The binder covers a surface of short strands and flanking loops on an SH3b domain-containing protein from Eubacteriales. This patch mixes polar and charged side chains with hydrophobic ones and exposed backbone.

Target sequence: MDENKKSLTGVVVNCMNLNVRKDPTQASRSLGIISSDAVVKVCDDESVSGFYKVKTGDGISGYCMSEFIKLC

Starting minibinder, 73 residues: MSKEEREELKEYLDVYLEDFYFMLEAKEFIEKNGVSEKEVREFFENNLEKYIKPDMSAKKMLGIVEDWVKSKQ

Computed backbone of the complex, before any changes:
């Protein structure tokens, strides 16, 4: 497998908990909450301004505010 | 605004405050300045129409709280 076929890796920072939203807006339904230092896959090609599209270790796919995700 | 509109904005406020209180920068600011979570909620509840909008973010909310706290000093 090569890295061209994988998403970026990100880590939850600057907050204690982070909502994973259904849509790239803060008012969208939360699909779940992940903790500080949680590791996620970031789908850069589906990300929008202010939100990263992520996939959590628990299998949740949704949007997180980008200011709380540090790309590795 | 109507009673129904006020309750709708308060529901949005609940959502926005959850993310706000998750934010480390906001928590540090509130603690450093001696502002309670109750005071922050009351401030926004008294200013719902002015600030509670669909494009609110945790960062925007922090800026509003910072300005408010500075105005009290």
């Amino acid at each position: 497998m090569d890295e061209n076929k994988k998403s970026l890796t990100g880590v939850v920072v600057n907050c204690m908990n982070l909502n994973v939203r259904k849509d790239p807006t803060q008012a969208s339904r939360s699909l779940g909450i992940i903790s500080s230092d949680a590791v996620v896959k970031v789908c850069d090609d589906e990300s929008v301004s202010g939100f990263y599209k992520v996939k959590t270790g628990d299998g949740i796919s949704g949007y997180c505010m980008s200011e709380f995700i540090k790309l590795c | 605004m109507s009673k129904e509109e006020r309750e709708e904005l308060k529901e949005y406020l609940d959502v926005y405050l959850e993310d706000f209180y998750f934010m480390l920068e906001a928590k540090e600011f509130i603690e450093k300045n001696g502002v309670s979570e109750k005071e922050v909620r009351e401030f926004f509840e008294n200013n719902l129409e002015k600030y509670i909008k669909p494009d609110m973010s945790a960062k925007k909310m922090l800026g509003i709280v910072e300005d408010w706290v500075k105005s009290k000093q």

At the start, binder residues Y16, E18 and D19 meet the polar area around target N19, R21 and Q26, while binder F22, M23, L24 and K27 cover target N14 to N17, I33 and F68. Each variant is made from the current lead, initially the starting design, and compared with it. All structures and binding effects here come from computation, not measurement.

## D19M

What happens when methionine replaces D19 in the binder's first helix?

Prediction: The swap is predicted to impair binding. D19 hydrogen bonds to target N19 and Q26, forms a salt bridge with R21 and rests against M65. Methionine cannot reproduce that polar chemistry, which may be why the variant has no reliable placement on the target.

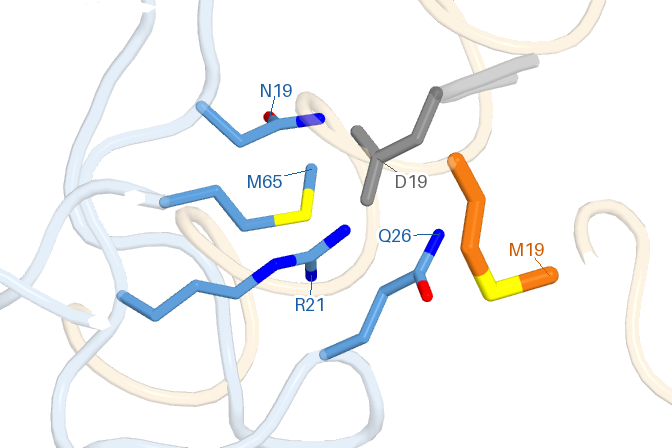
D19M laid onto the earlier pose, with the old side chain gray, the new one orange and target N19, R21, Q26 and M65 blue. Only one of the repeated predictions is pictured each time, with dashes for its possible hydrogen bonds; the text follows the consensus of the predictions, so the two can differ.

## F22E and L24P

How do F22E in the first helix and L24P in the second fare together?

Prediction: The pair underperforms in silico. Binder F22 and L24 make backbone hydrogen bonds to target M16 and N14, respectively. Proline lacks a backbone NH, and glutamate trades a ring for a charge. Either could be responsible, and the variant's pose is uncertain.

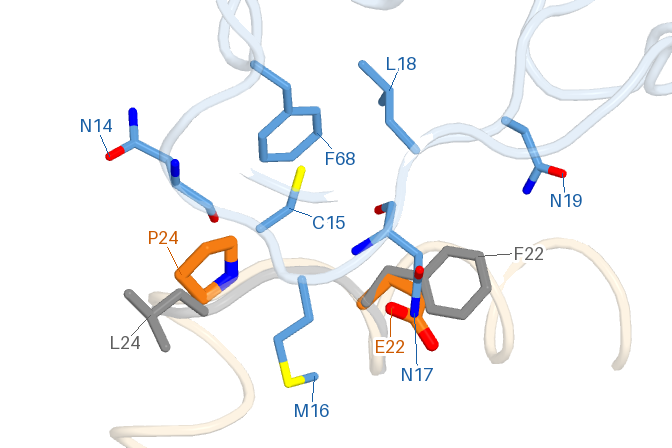
F22E and L24P laid onto the earlier pose, beside target N14 to N19 and F68.

## F22S

What does a small polar side chain do in the swap F22S?

Prediction: It is predicted to diminish binding. The binder's phenylalanine lies against target N17 and I33, and with serine no dependable pose emerges. Serine has the same backbone groups, so the missing ring is the likelier cause.

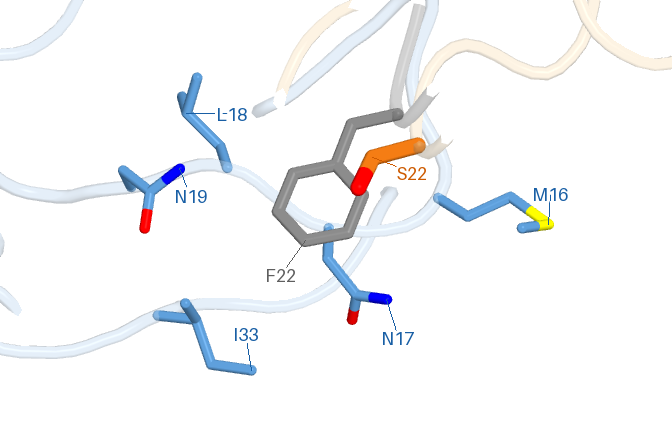
F22S with target M16, N17 and I33.

## D19R

What follows from reversing a charge with D19R?

Prediction: The reversal is predicted to impair binding. Aspartate pairs with target R21, whereas arginine would bring a long, like-charged side chain toward it. Repulsion or crowding is plausible, though the complex is too uncertain to show either.

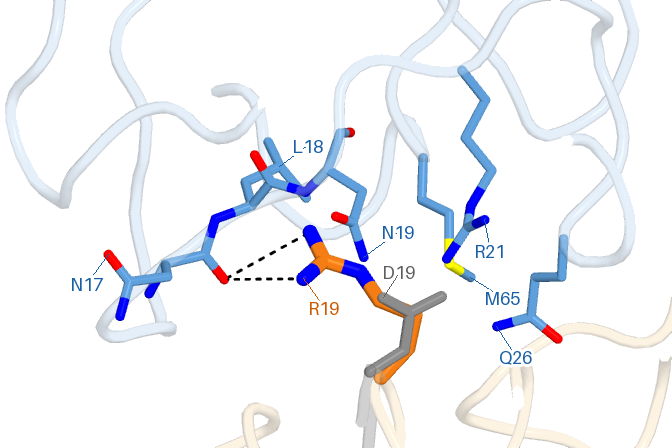
D19R with target N19, R21, Q26 and M65.

## D19E

What if the charge is kept, as in D19E?

Prediction: This variant underperforms in silico. Glutamate is one carbon longer, and the binder no longer settles into a clear position. The bonds to target N19, R21 and Q26 seem to depend on reach as well as charge.

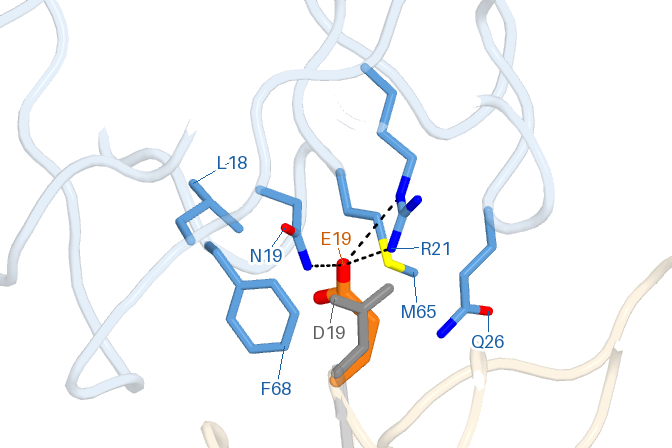
D19E among target N19, R21, Q26 and M65.

## A58E

How does the binder respond to A58E in its fourth helix?

Prediction: A58E is predicted to diminish binding. Alanine only grazes target Q26, and the glutamate variant cannot be placed with confidence. A larger, acidic side chain may fit poorly so near target E67.

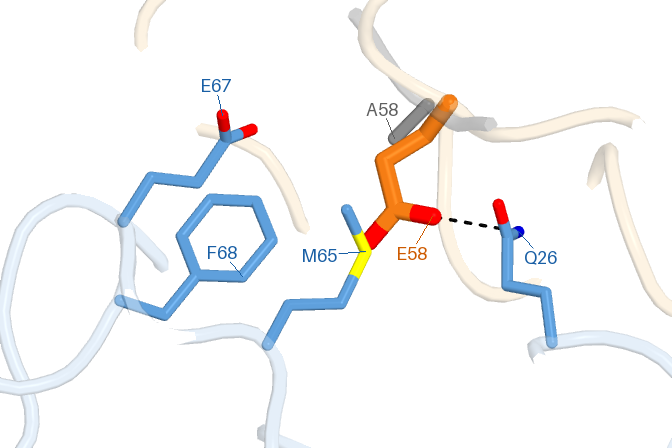
A58E with target Q26, M65, E67 and F68.

## F22E

What does F22E do on its own?

Prediction: It is predicted to impair binding. The ring that meets target N17 and I33 is gone, and the pose is unresolved even with binder L24 intact. Together with F22S, this suggests that the site prefers a large nonpolar group.

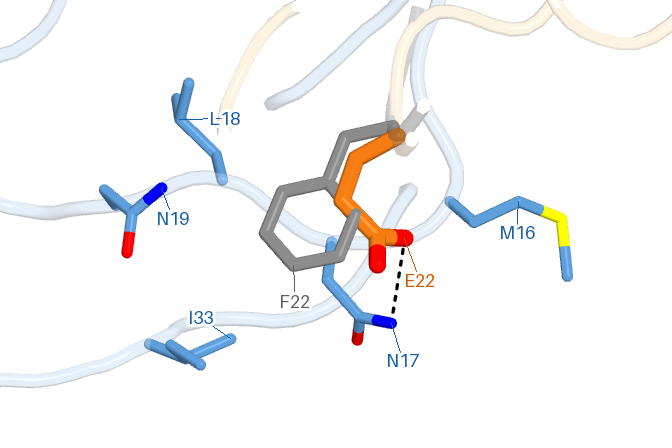
F22E beside target M16, N17 and I33.

## V15A

What comes of trimming a first-helix side chain with V15A?

Prediction: The swap is predicted to improve binding, and the variant becomes the current lead. Valine and alanine both just brush target R21, Q26 and A27, so the contact changes lie elsewhere. Binder E18 gains a salt bridge with target R21, and the backbones of binder A58 and K59 gain hydrogen bonds to target E67, while binder D19 loses its packing against Q26. The smaller residue may let the binder seat itself differently.

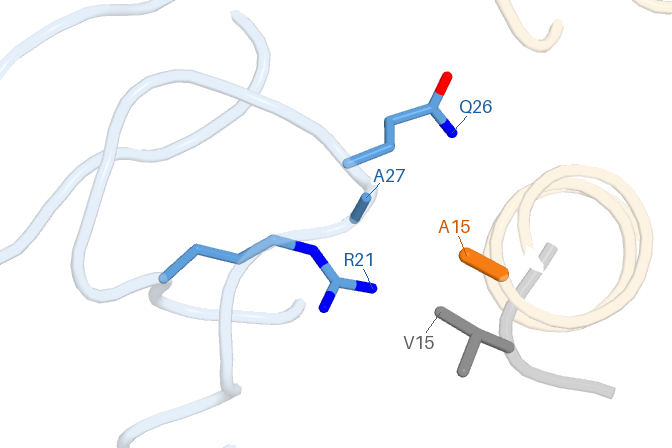
V15A with target R21, Q26 and A27.

## Y16A and E25S

What is the effect of Y16A in the first helix combined with E25S in the second?

Prediction: This variant outperforms the current lead in silico, and both swaps are carried forward. Binder E25 has no consistent partner, but S25 hydrogen bonds to target N14 through backbone and side chain. A16 gives up most of tyrosine's contact with target Q26, against which binder A15 now settles. Binder D55 gains a hydrogen bond and packing with target T25, while binder Y12 leaves target A27. This comparison cannot divide the credit between the swaps.

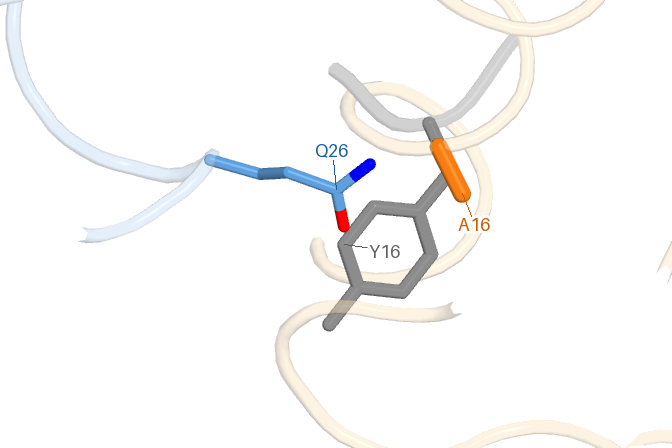
Y16A next to target Q26.

## A16Y and M23A

What happens when A16Y restores the tyrosine and M23A shortens the loop residue after the first helix?

Prediction: The pair is predicted to diminish binding sharply. Y16 again leans on target Q26, binder Y12 returns to target A27, and A23 still meets target F68. However, binder A15 loses its packing with Q26, and binder S25 its hydrogen bonds to target N14. Those losses may matter, but neither swap can be blamed alone.

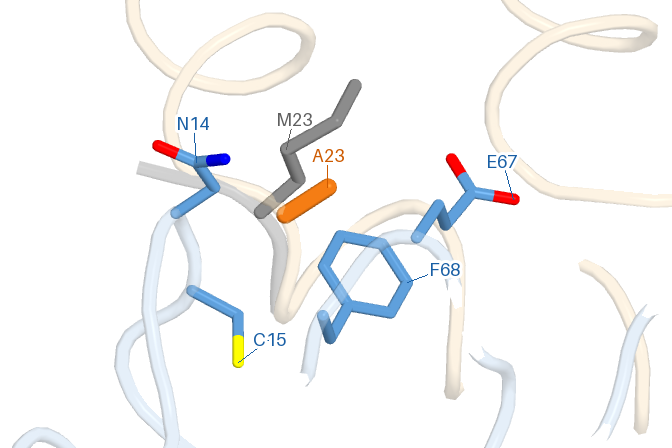
M23A with target N14, C15, E67 and F68.

## M23S

How does serine fare at that loop position, as M23S?

Prediction: M23S is predicted to boost binding and joins the current lead. Serine keeps the contact with target F68, so methionine's length appears unnecessary. Binder D55 gains contact with target F51, while binder S57 loses a hydrogen bond to target E67. This exchange does not clearly explain the gain.

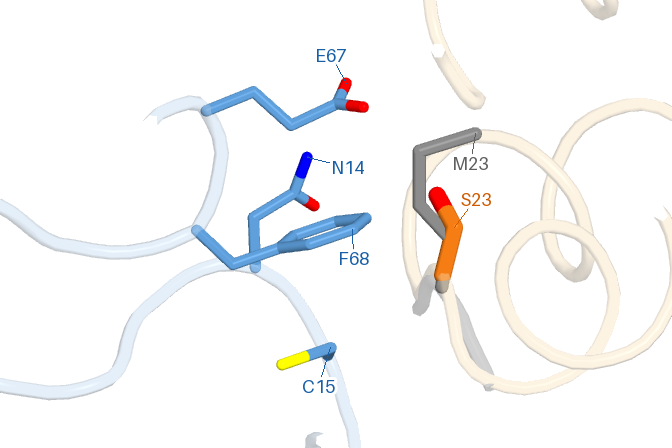
M23S beside target N14, C15, E67 and F68.

## E18R and L24I

What results from the charge reversal E18R together with L24I?

Prediction: The variant underperforms by a wide margin in silico. Isoleucine preserves leucine's backbone bond to target N14 and its contacts with N14, C15 and M16. Binder R18, however, loses the salt bridge to target R21 and finds no lasting partner. The reversal is the likelier cause, though it is not isolated here.

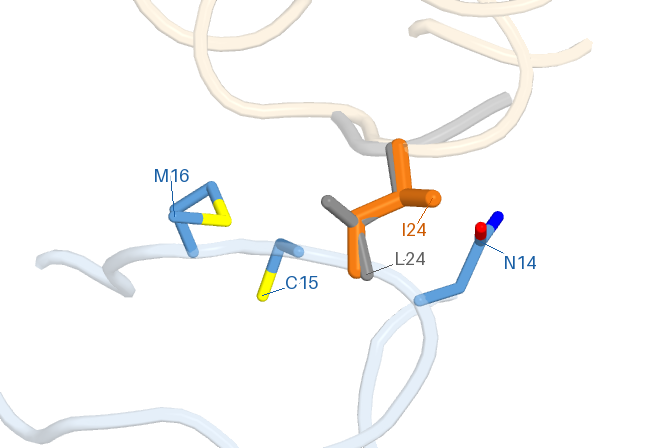
L24I against target N14, C15 and M16.

## Y21F and S23T

What if Y21F removes a hydroxyl from the first helix while S23T adds a methyl to the loop?

Prediction: Together they are predicted to impair binding severely. Neither ring at binder position 21 steadily engages the target, and T23 still touches target F68. Elsewhere, binder S25 loses its bonds to target N14, binder D19 trades contact with target M65 for a salt bridge with R21, and binder Y12 reaches target A27. The branched threonine may shift the loop, or the tyrosine hydroxyl may support the binder's own fold.

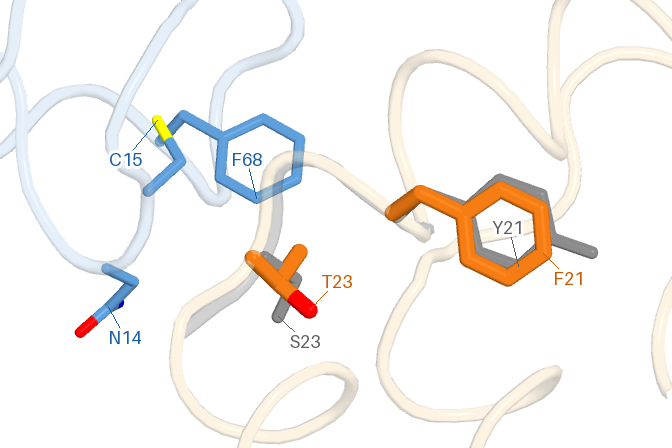
S23T and Y21F with target N14, C15 and F68.

## A58L

How does a larger hydrophobic residue fare in the swap A58L?

Prediction: It is predicted to diminish binding greatly. In the current lead, A58 sits against target F68 and its backbone bonds to target E67. With leucine, the binder's placement becomes unreliable. Since glutamate also fares poorly here, limited room is a reasonable inference.

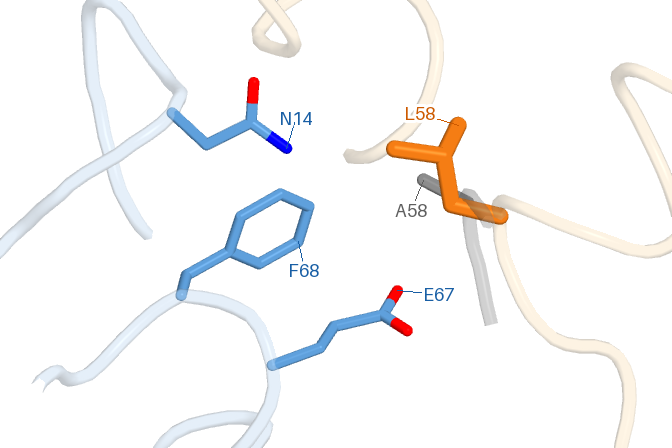
A58L with target N14, E67 and F68.

## E18K

What does the single swap E18K do?

Prediction: The variant heavily underperforms the current lead in silico. Glutamate's salt bridge with target R21 disappears, and lysine only skims N19 and R21. Binder D19 picks up a bridge to R21, apparently without compensating. Like the variant containing E18R, this points to a preference for an acid at position 18.

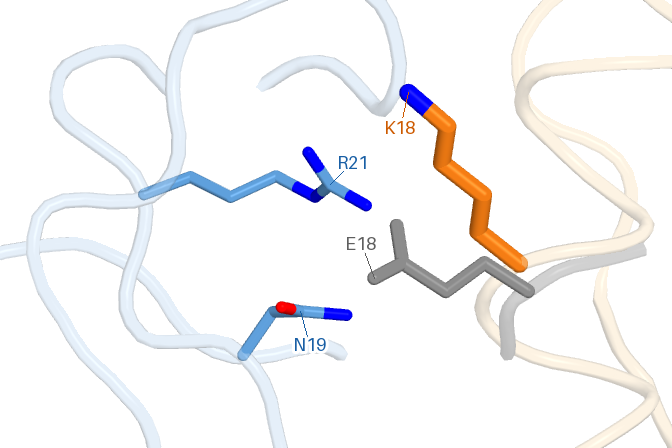
E18K near target N19 and R21.

## S25E

What happens when S25E brings back the starting glutamate?

Prediction: The reversion is predicted to impair binding. Serine's hydrogen bonds to target N14 give way to a glancing contact. This isolates position 25 and suggests that serine contributes to the earlier gain from Y16A and E25S.

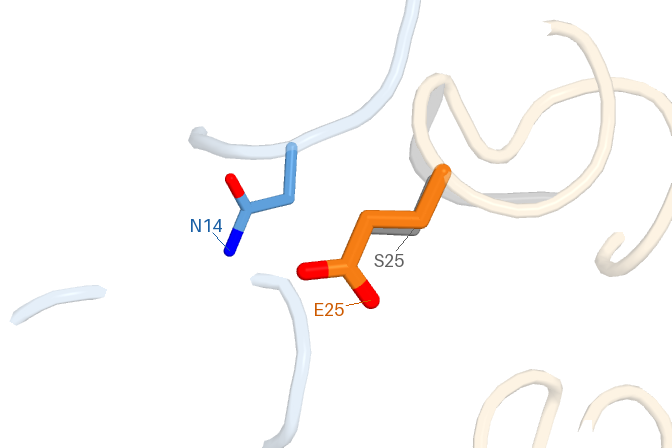
S25E next to target N14.

## D19E and K27L

How does D19E fare alongside K27L in the second helix?

Prediction: The combination is predicted to diminish binding steeply. E19 keeps the bond to target N19 and the contact with M65, and gains a salt bridge with R21, but loses the hydrogen bond to Q26. L27 does not maintain lysine's contact with target M16. Either loss could contribute.

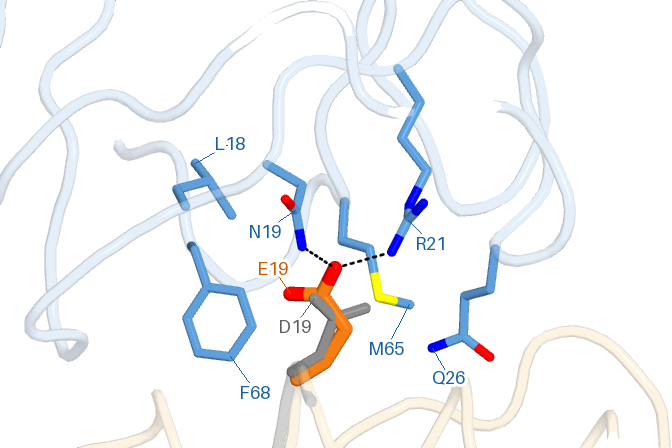
D19E with target N19, R21, Q26 and M65.

## D19W and S57Y

What comes of introducing aromatic rings with D19W and the loop swap S57Y?

Prediction: This variant strongly underperforms in silico. Tryptophan removes the carboxylate that bonds to target N19 and Q26, while tyrosine adds bulk where serine lightly touches target M65 and E67. No trustworthy pose remains to separate their effects, although the other swaps at position 19 make D19W a suspect.

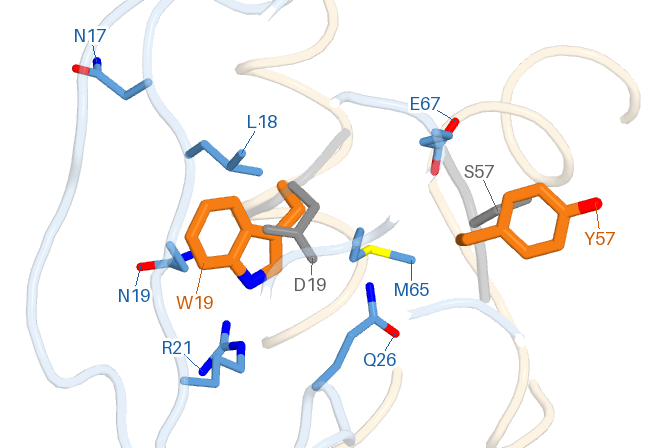
D19W and S57Y laid onto the earlier pose, with target N19, R21, Q26, M65 and E67.

## What this target wants

The best design overall is the M23S variant, which carries V15A, Y16A, M23S and E25S. It is predicted to bind far better than the starting design, and its interface is modelled with confidence.

Final sequence: MSKEEREELKEYLDAALEDFYFSLSAKEFIEKNGVSEKEVREFFENNLEKYIKPDMSAKKMLGIVEDWVKSKQ

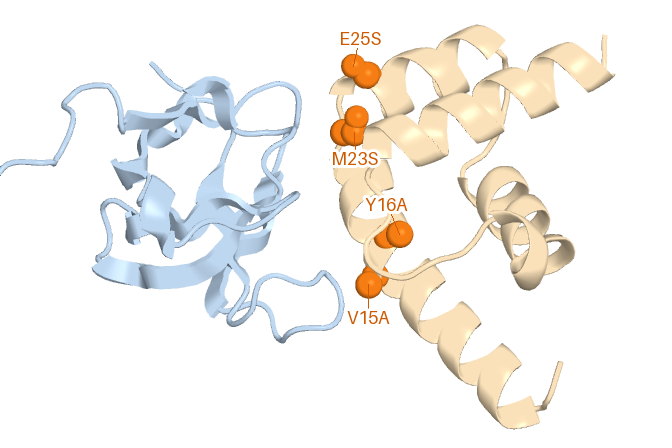
The whole final complex, with the target pale blue, the binder pale orange and side chains that differ from the start as orange spheres.

The predictions favor acids on the binder's first helix: E18 to pair with target R21, and specifically aspartate at 19 to bond with target N19 and Q26. Next to them, binder F22 and L24 pair with the backbone of target M16 and N14 and supply nonpolar surface, while binder K27 lies against M16. Further along, binder D55 engages target T25, Q26 and F51, and the backbones of binder M56, A58 and K59 bond to target Q26 or E67.

Around these anchors, the predictions favor small side chains: alanine at 15 and 58, serine at 23 beside target F68, and serine at 25 to bond with target N14. Alanine at 16 fits this pattern but is never tested alone. The predictions disfavor positive charge at 18, any tested replacement of D19, serine or glutamate in place of F22, and bulk at 58. Even conservative swaps deserve caution when they disturb the bonds between binder S25 and target N14.